# Nanobody variants against coiled-coil-helix-coiled-coil-helix domain-containing protein 7

The target is coiled-coil-helix-coiled-coil-helix domain-containing protein 7 from Nothobranchiidae.

Target sequence: MDKNSMKARNQDINPCLEEGDASQKCLDSYNYDKSLCSAYFQRYKDCRKYWHNVMVQRRRDGVRPNMPSAAERLEMLEAIGGKPY

Starting nanobody, numbered sequentially along the chain: EVQLVESGGGVVQPGGSLRLSCAASGSISSIQFMYWYRQAAGIERELIAWINDFEYIYYVDSVKGRFTISRDNSENTMYLQMNSLRAEDTGLYYCAAERYRNGRFINYWGQGTLVTVSS

Predicted complex (target, then binder):
Amino acid sequence: MDKNSMKARNQDINPCLEEGDASQKCLDSYNYDKSLCSAYFQRYKDCRKYWHNVMVQRRRDGVRPNMPSAAERLEMLEAIGGKPY
Amino acid sequence: EVQLVESGGGVVQPGGSLRLSCAASGSISSIQFMYWYRQAAGIERELIAWINDFEYIYYVDSVKGRFTISRDNSENTMYLQMNSLRAEDTGLYYCAAERYRNGRFINYWGQGTLVTVSS
Repeated sequence: MDKNSMKARNQDINPCLEEGDASQKCLDSYNYDKSLCSAYFQRYKDCRKYWHNVMVQRRRDGVRPNMPSAAERLEMLEAIGGKPY
Repeated sequence: EVQLVESGGGVVQPGGSLRLSCAASGSISSIQFMYWYRQAAGIERELIAWINDFEYIYYVDSVKGRFTISRDNSENTMYLQMNSLRAEDTGLYYCAAERYRNGRFINYWGQGTLVTVSS
């Protein structure tokens, strides 16, 4: 029931929706290739690390919302040359 | 600081079921990943499933379809429902957690709960 809850599907709250979905799609396949799915899992984990750091810094700086919206995140990623994950 | 305590292990016949619990001393909503591992005698500890704070879930092939991982943030507890148990499922079952803090993922381990599947 609560897998991929409303919170998980909300792009303004879940900054790693695309990466999470990609990982789950790989893992849902029969005969999943551990090396290939491991790369998706690692990419998801790196995404979570990156946006957690951004959120913590914004909280320290008094910026609200602490997690940037999907539109803001796109602009931030473009400014640094694409996803660092 | 997070402390994890497993419970629910025991002796069961093949085909039987057990439900393991992993109770956390802090809110599990602040923990990014939680895992179940198992270790049979004479082999390395192996990952069998994980669940994260958005309830994305992974199972290794050997338990897929038989085991179900879940978490209940209101009870600060993760569960592993184990059905259709086989002799090869025998082992010491550990819960683990990863929490991202201060630039690092920090790992926490429980002490394990023993599951024995024997006829």

All structures and binding effects here are computed rather than measured.

## 1. E98S and F105H

Here E98S and F105H together lower predicted binding. Both CDR3 residues start out on the target's K45, with E98 forming a salt bridge and F105 lying against the lysine. Serine gives up the charge and histidine offers a more polar ring, so either could be responsible. The mutant cannot be placed reliably on the target, and the starting design remains the baseline.

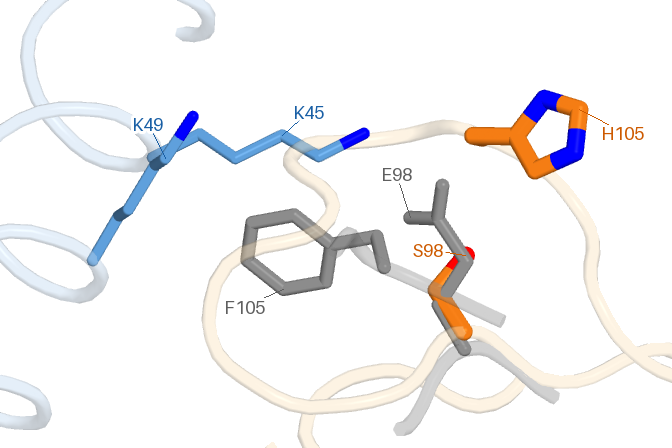
E98S and F105H laid onto the earlier pose, with old side chains in gray, new ones in orange, and target K45 and K49 in blue. Each close-up shows one of several predicted models, with close polar atoms joined by dashes; the text follows the consensus of the predictions, so the two can differ.

## 2. Y56E

With Y56E, the predicted interaction with the target is essentially unaffected. This CDR2 tyrosine rests on target G20 and Y44 and hydrogen-bonds to D21, whereas glutamate hydrogen-bonds to target N14 and Y44. The binder also shifts, bringing its V60 and D61 onto target Y32 and taking its F54 off target A8. The gains and losses appear to cancel, and the replacement is not kept.

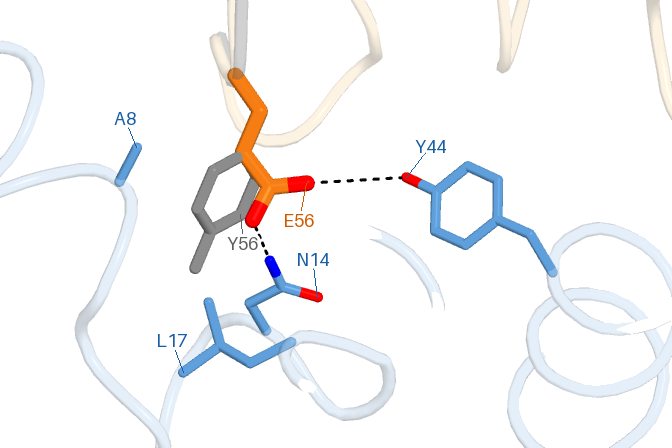
Y56E near target A8, N14, L17 and Y44, with the old binder laid onto the new pose.

## 3. Y100L

Within the binder, the Y100L change greatly increases predicted affinity. The CDR3 tyrosine lies across target K49, H52 and N53 and hydrogen-bonds to N53. Leucine keeps the packing against K49 and H52 but lets go of N53, so the contacts alone do not explain the gain. Perhaps a compact aliphatic group fits this stretch of helix more comfortably than a ring. This mutant becomes the baseline.

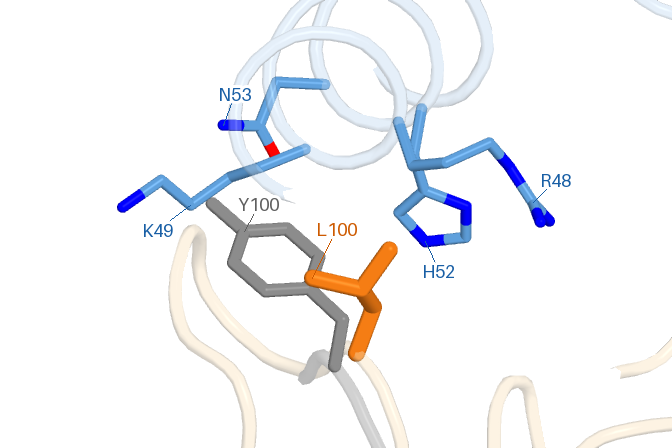
Y100L beside target R48, K49, H52 and N53.

## 4. E98W

Here E98W sharply lowers predicted binding. The salt bridge from CDR3 to target K45 disappears, and the binder adopts a different pose, with the tryptophan against target M76. A bulky, neutral indole cannot supply the countercharge to lysine, and its new packing seems a poor substitute for the original arrangement. The baseline keeps E98.

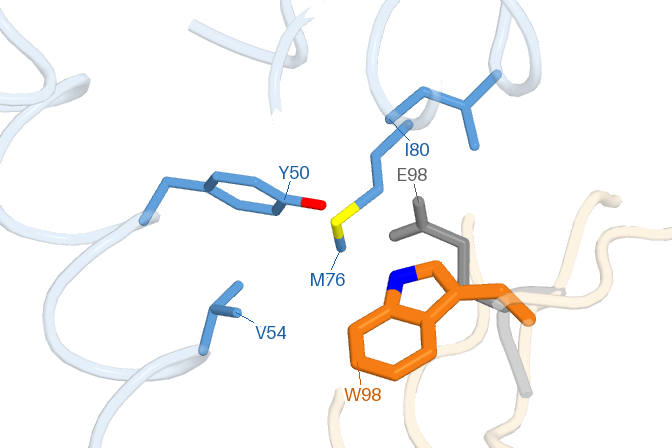
E98W with target Y50, V54, M76 and I80, the old binder superposed on the new pose.

## 5. N52Y and G103Y

In the variant carrying N52Y and G103Y, interaction with the target is predicted to be strongly disfavoured. N52 in CDR2 hydrogen-bonds to target Y44, while G103 in CDR3 only grazes target K49 and N53. Large rings at these positions may crowd the interface, but there is no dependable pose to show this, and neither replacement is tested alone. Both are dropped.

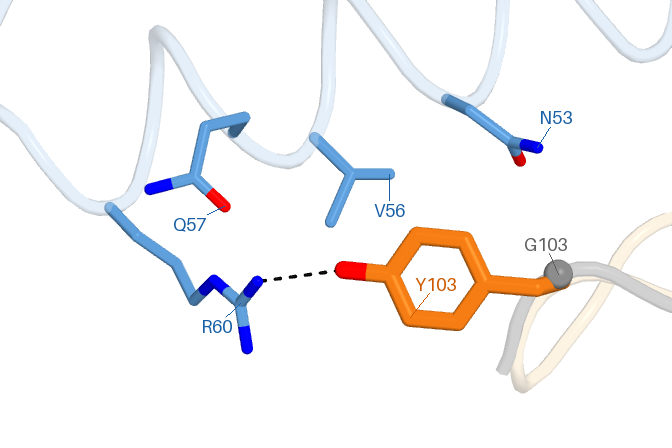
G103Y near target N53, V56, Q57 and R60.

## 6. Y56N and G103L

Together, the Y56N and G103L changes greatly decrease the binder's predicted affinity. In the current baseline, Y56 hydrogen-bonds to target N14 and D21 and packs against G20, Q24 and Y44. Asparagine only brushes target A8, R9, N14 and Y44. The new leucine meets target N53, and binder F54 trades target K7 and A8 for P15.

Losing the tyrosine's broad footprint is a plausible cause, although the leucine may contribute. The baseline stands.

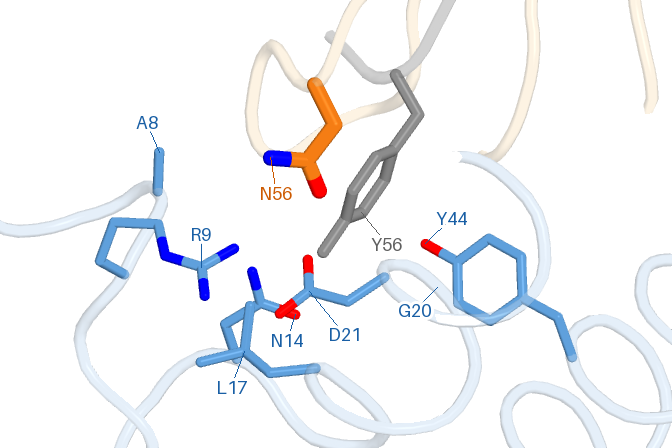
Y56N among target A8, R9, N14, G20, D21 and Y44.

## 7. L100F

Here L100F lowers computed binding by a wide margin. Phenylalanine retains leucine's contacts with target K49 and H52 and adds R48, while binder F54 loses touch with target A8. Reaching more of the helix evidently need not help. Since tyrosine also fares much worse than leucine, the likely lesson is that a flat, rigid ring suits this spot poorly. L100 stays.

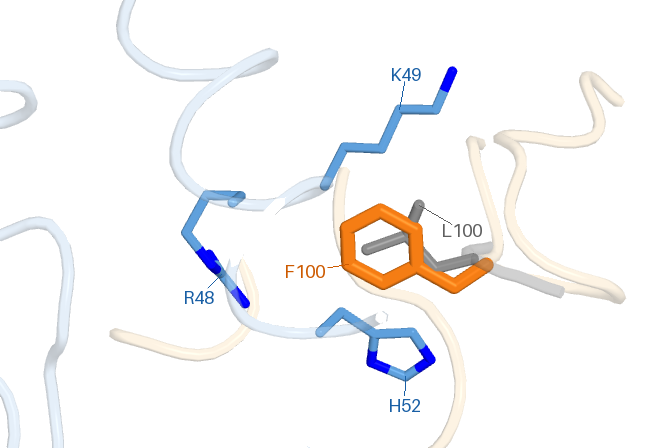
L100F against target R48, K49 and H52.

## 8. F54D

With F54D, the modelled interaction is disfavoured. The CDR2 phenylalanine packs against target K7, A8, I13, N14 and R48. Aspartate exchanges this for a hydrogen bond to target Y44 and a salt bridge to R48, and binder Y56 loses its hydrogen bond to target N14. The charge is complementary, but such a short side chain apparently cannot repay the lost packing. The baseline is unchanged.

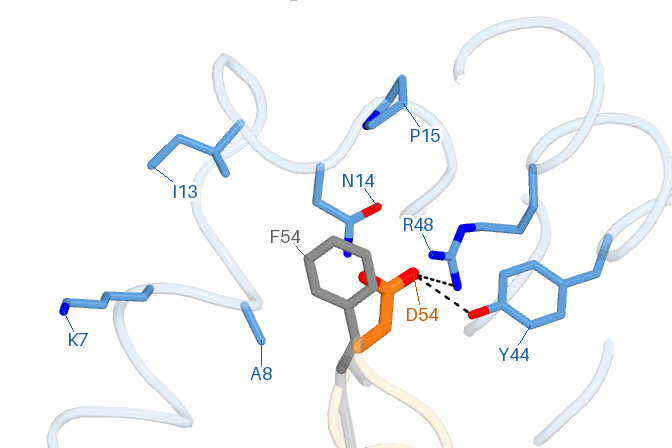
F54D surrounded by target K7, A8, I13, N14, Y44 and R48.

## 9. Y35D and D53E

Within the binder, Y35D and D53E steeply decrease expected affinity. Y35 in CDR1 makes only glancing contact with target F41 and K45, and D53 in CDR2 forms a salt bridge with target R48. No trustworthy pose emerges for the mutant. An acid at position 35 might disturb the binder's aromatic face, or the longer glutamate might misalign the bridge; the effects cannot be separated. Neither is carried forward.

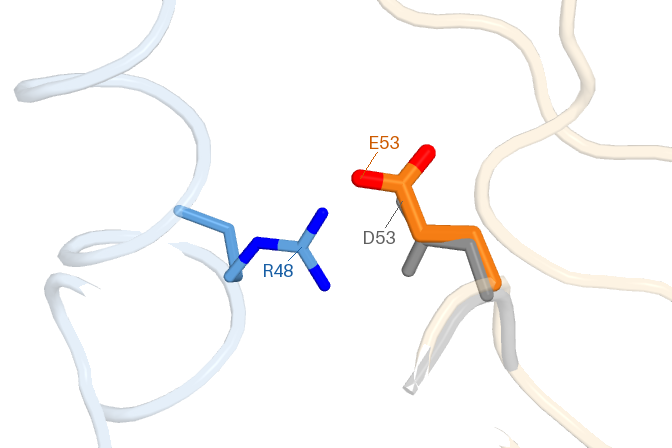
D53E and target R48, with the mutant laid onto the earlier pose.

## 10. L100Q

Here L100Q greatly lowers predicted binding. Glutamine lies against target K49 and H52, as leucine does, and even adds a hydrogen bond to the K49 backbone, so the contacts offer no obvious reason. One possibility is that stripping water from the amide costs more than the bond returns. With the aromatic results, this suggests a preference for a nonpolar, aliphatic residue, and leucine is retained.

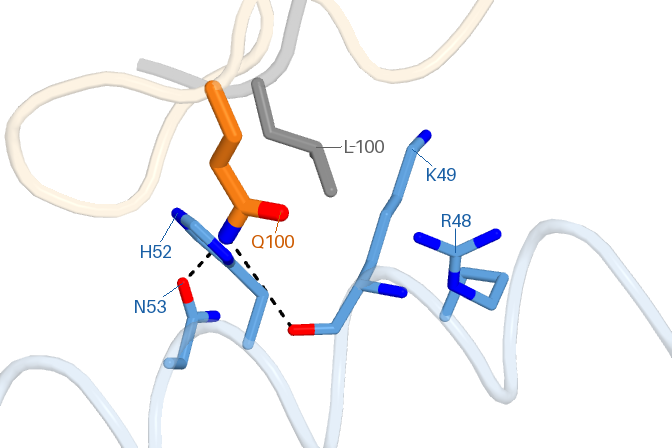
L100Q alongside target R48, K49, H52 and N53.

## 11. Y56K

In the Y56K variant, interaction with the target is expected to be heavily disfavoured. Lysine keeps the contact with target G20 but loses the tyrosine's packing against Q24 and Y44 and its hydrogen bonds to N14 and D21. No salt bridge to target D21 appears, despite the opposite charges. The glutamate tolerated earlier still engages target Y44, which may be part of the difference. Y56 remains in the baseline.

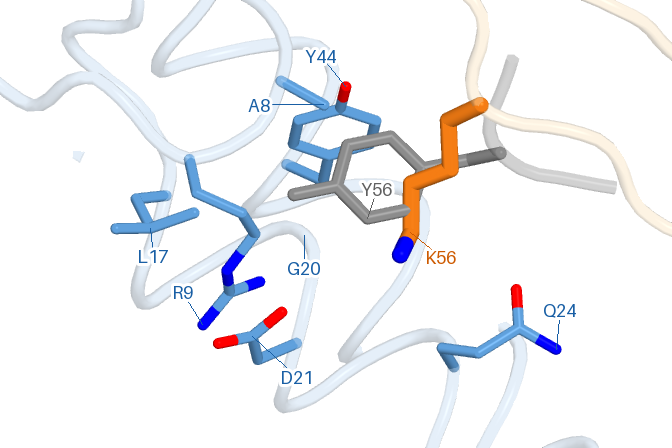
Y56K with target L17, G20, D21, Q24 and Y44.

## 12. Y56G

The Y56G change decreases the binder's modelled affinity drastically. Glycine has no side chain to take over the tyrosine's packing or hydrogen bonds, and it makes no lasting contact with the target. The pose also shifts: binder W50 gains target Y44, but binder F33 leaves target F41 and binder F54 leaves target K7 and A8. Position 56 therefore seems to help seat the rest of the interface. The replacement is discarded.

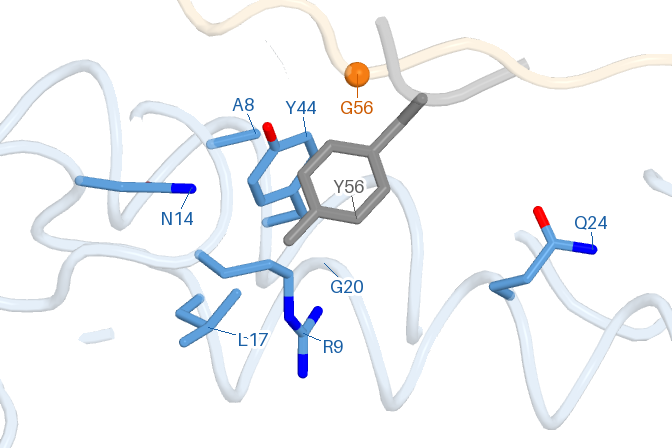
Y56G facing target N14, L17, G20, Q24 and Y44.

## 13. D53W

Here D53W severely lowers predicted binding. It removes the CDR2 carboxylate that pairs with target R48 and puts a large, neutral ring system in its place. The mutant's placement is too uncertain to assign new contacts, so lost charge and added bulk are both reasonable explanations. The baseline keeps its aspartate.

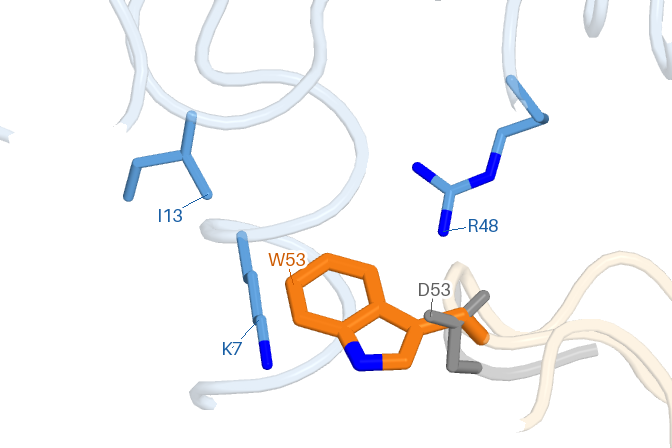
D53W near target K7, I13 and R48.

## 14. Y56G and Y58N

With Y56G and Y58N combined, the computed interaction is strongly disfavoured. Glycine again holds none of the tyrosine's contacts around target D21 and Y44. At binder position 58, asparagine still rests on target L27, and binder D61 picks up packing and a hydrogen bond with target N31. Y56G is already very costly alone, so this says little about Y58N except that it offers no rescue. Neither is kept.

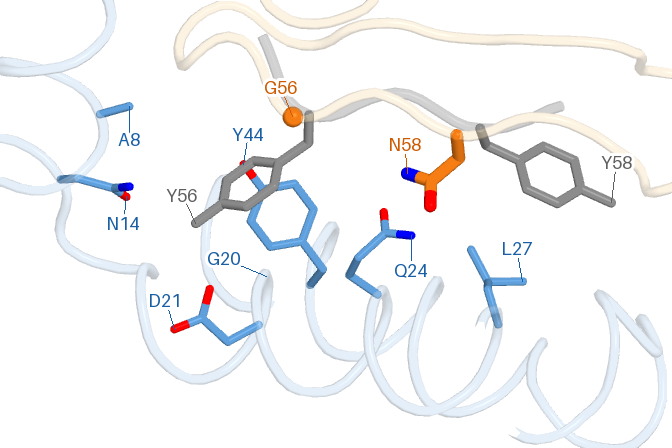
Y56G and Y58N with target N14, G20, D21, Q24, L27 and Y44.

## 15. F33D

Within the binder, the F33D change greatly decreases predicted affinity. This CDR1 ring sits against target F41, Y44 and K45, where aromatic rings and the lysine's hydrocarbon stem offer a largely nonpolar surface. The mutant has no reliable pose, but a small, charged aspartate presumably covers that surface poorly and is costly to bury, even near a lysine. F33 stays.

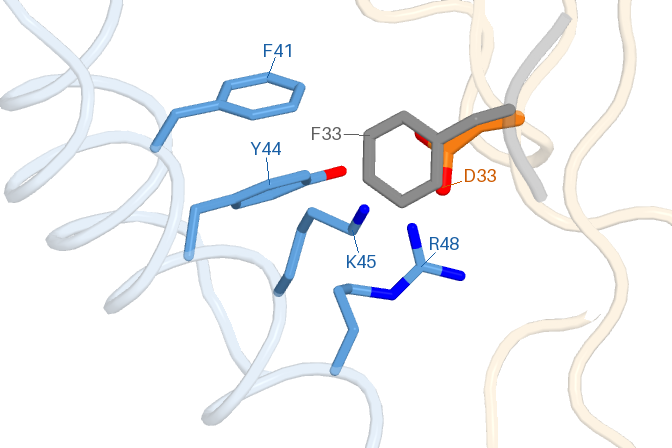
F33D opposite target F41, Y44, K45 and R48.

## 16. N52E and E55N

Here N52E and E55N lower modelled binding. Glutamate at binder position 52 preserves the hydrogen bond to target Y44, packs against that ring and forms a salt bridge with target R48. Asparagine at 55 still touches target N4 but no longer hydrogen-bonds to it.

Nearby, binder F54 swaps target K7 for P15, binder Y58 gains target Y32, and binder Y56 loses its bond to target N14. These mixed changes point to no single cause, and the baseline holds.

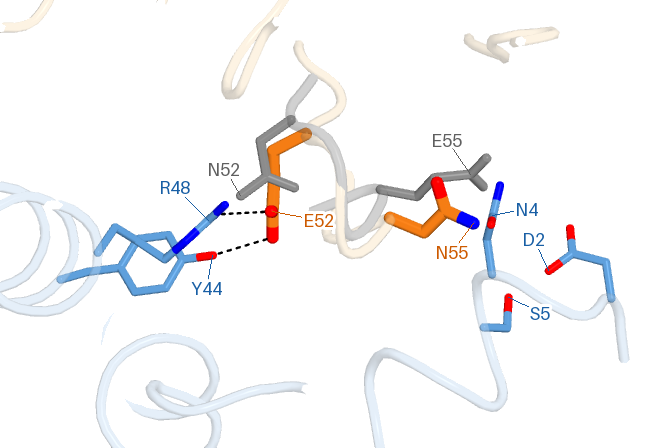
N52E and E55N with target D2, N4, S5, Y44 and R48.

## 17. N52T and F54E

In the variant carrying N52T and F54E, interaction with the target is predicted to be favoured. Threonine gives up the asparagine's hydrogen bond to target Y44 and only skims F41 and Y44. Glutamate sheds most of the phenylalanine's packing, but hydrogen-bonds to target N14 and Y44 and both lies against R48 and forms a salt bridge with it. Binder Y56 releases target N14 and settles against D21, adding a bond to its backbone, while binder W50 reaches target L27.

Glutamate's extra methylene may let it span partners that aspartate in F54D cannot, although the threonine could matter as much. Both replacements enter the baseline.

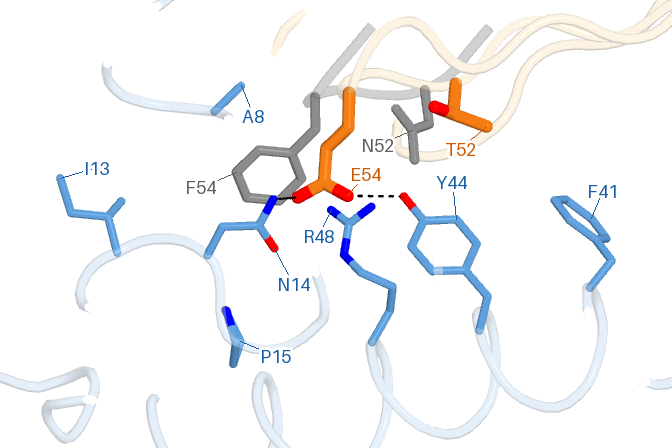
N52T and F54E among target N14, P15, F41, Y44 and R48.

## 18. E98K

The E98K change sharply decreases the binder's expected affinity. It replaces the acidic partner of target K45 with another positive charge, and no credible pose results. Repulsion may contribute, but the feature shared with the serine and tryptophan mutants is loss of the salt bridge, which is the simpler explanation. E98 is retained.

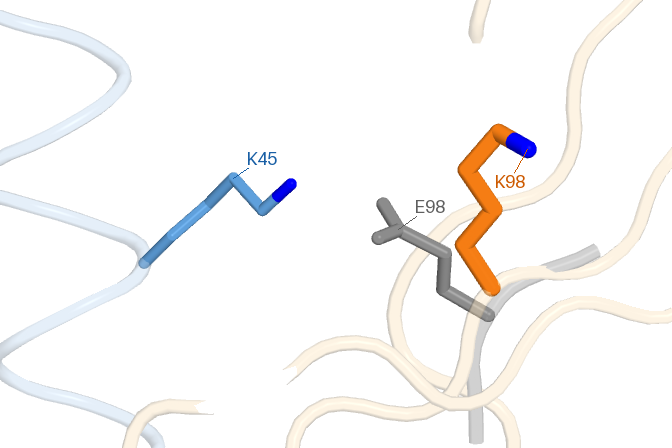
E98K and target K45, with the mutant superposed on the earlier pose.

## The resulting design and what the target favours

The best design carries N52T, F54E and Y100L. It is predicted to bind far better than the start, and its interface is modelled with confidence.

Final sequence: EVQLVESGGGVVQPGGSLRLSCAASGSISSIQFMYWYRQAAGIERELIAWITDEEYIYYVDSVKGRFTISRDNSENTMYLQMNSLRAEDTGLYYCAAERLRNGRFINYWGQGTLVTVSS

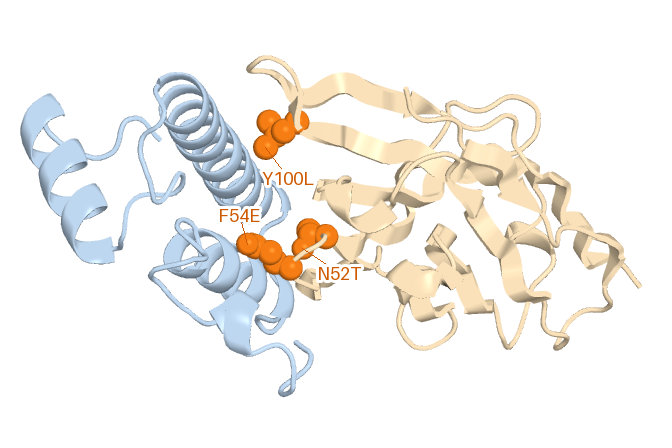
The whole final complex, with the target in pale blue, the binder in pale orange, and the N52T, F54E and Y100L side chains as orange spheres.

The predictions favour an aromatic core in the binder. F33 covers target F41, Y44 and K45, and Y56 packs against target G20, D21, Q24 and Y44 while hydrogen-bonding to D21. Binder W50 and Y58 extend this surface over target L27, and binder F105 lies on target K45, though none of these is tested alone.

Around that core, they favour acids facing the target's basic helix: binder E98 for target K45, and binder D53 and E54 for target R48. The support for E54 comes only in combination with T52. At binder position 100, against target R48, K49 and H52, leucine is strongly preferred to tyrosine, phenylalanine or glutamine.

The predictions argue against aspartate at binder position 33 or 54, tryptophan at 53, and giving up the acid at 98. They also disfavour glycine or lysine at 56, where glutamate merely breaks even in a shifted pose. An added hydrogen bond or salt bridge is not sufficient reason for a replacement, since this target appears to reward one only when the side chain's size and polarity also fit.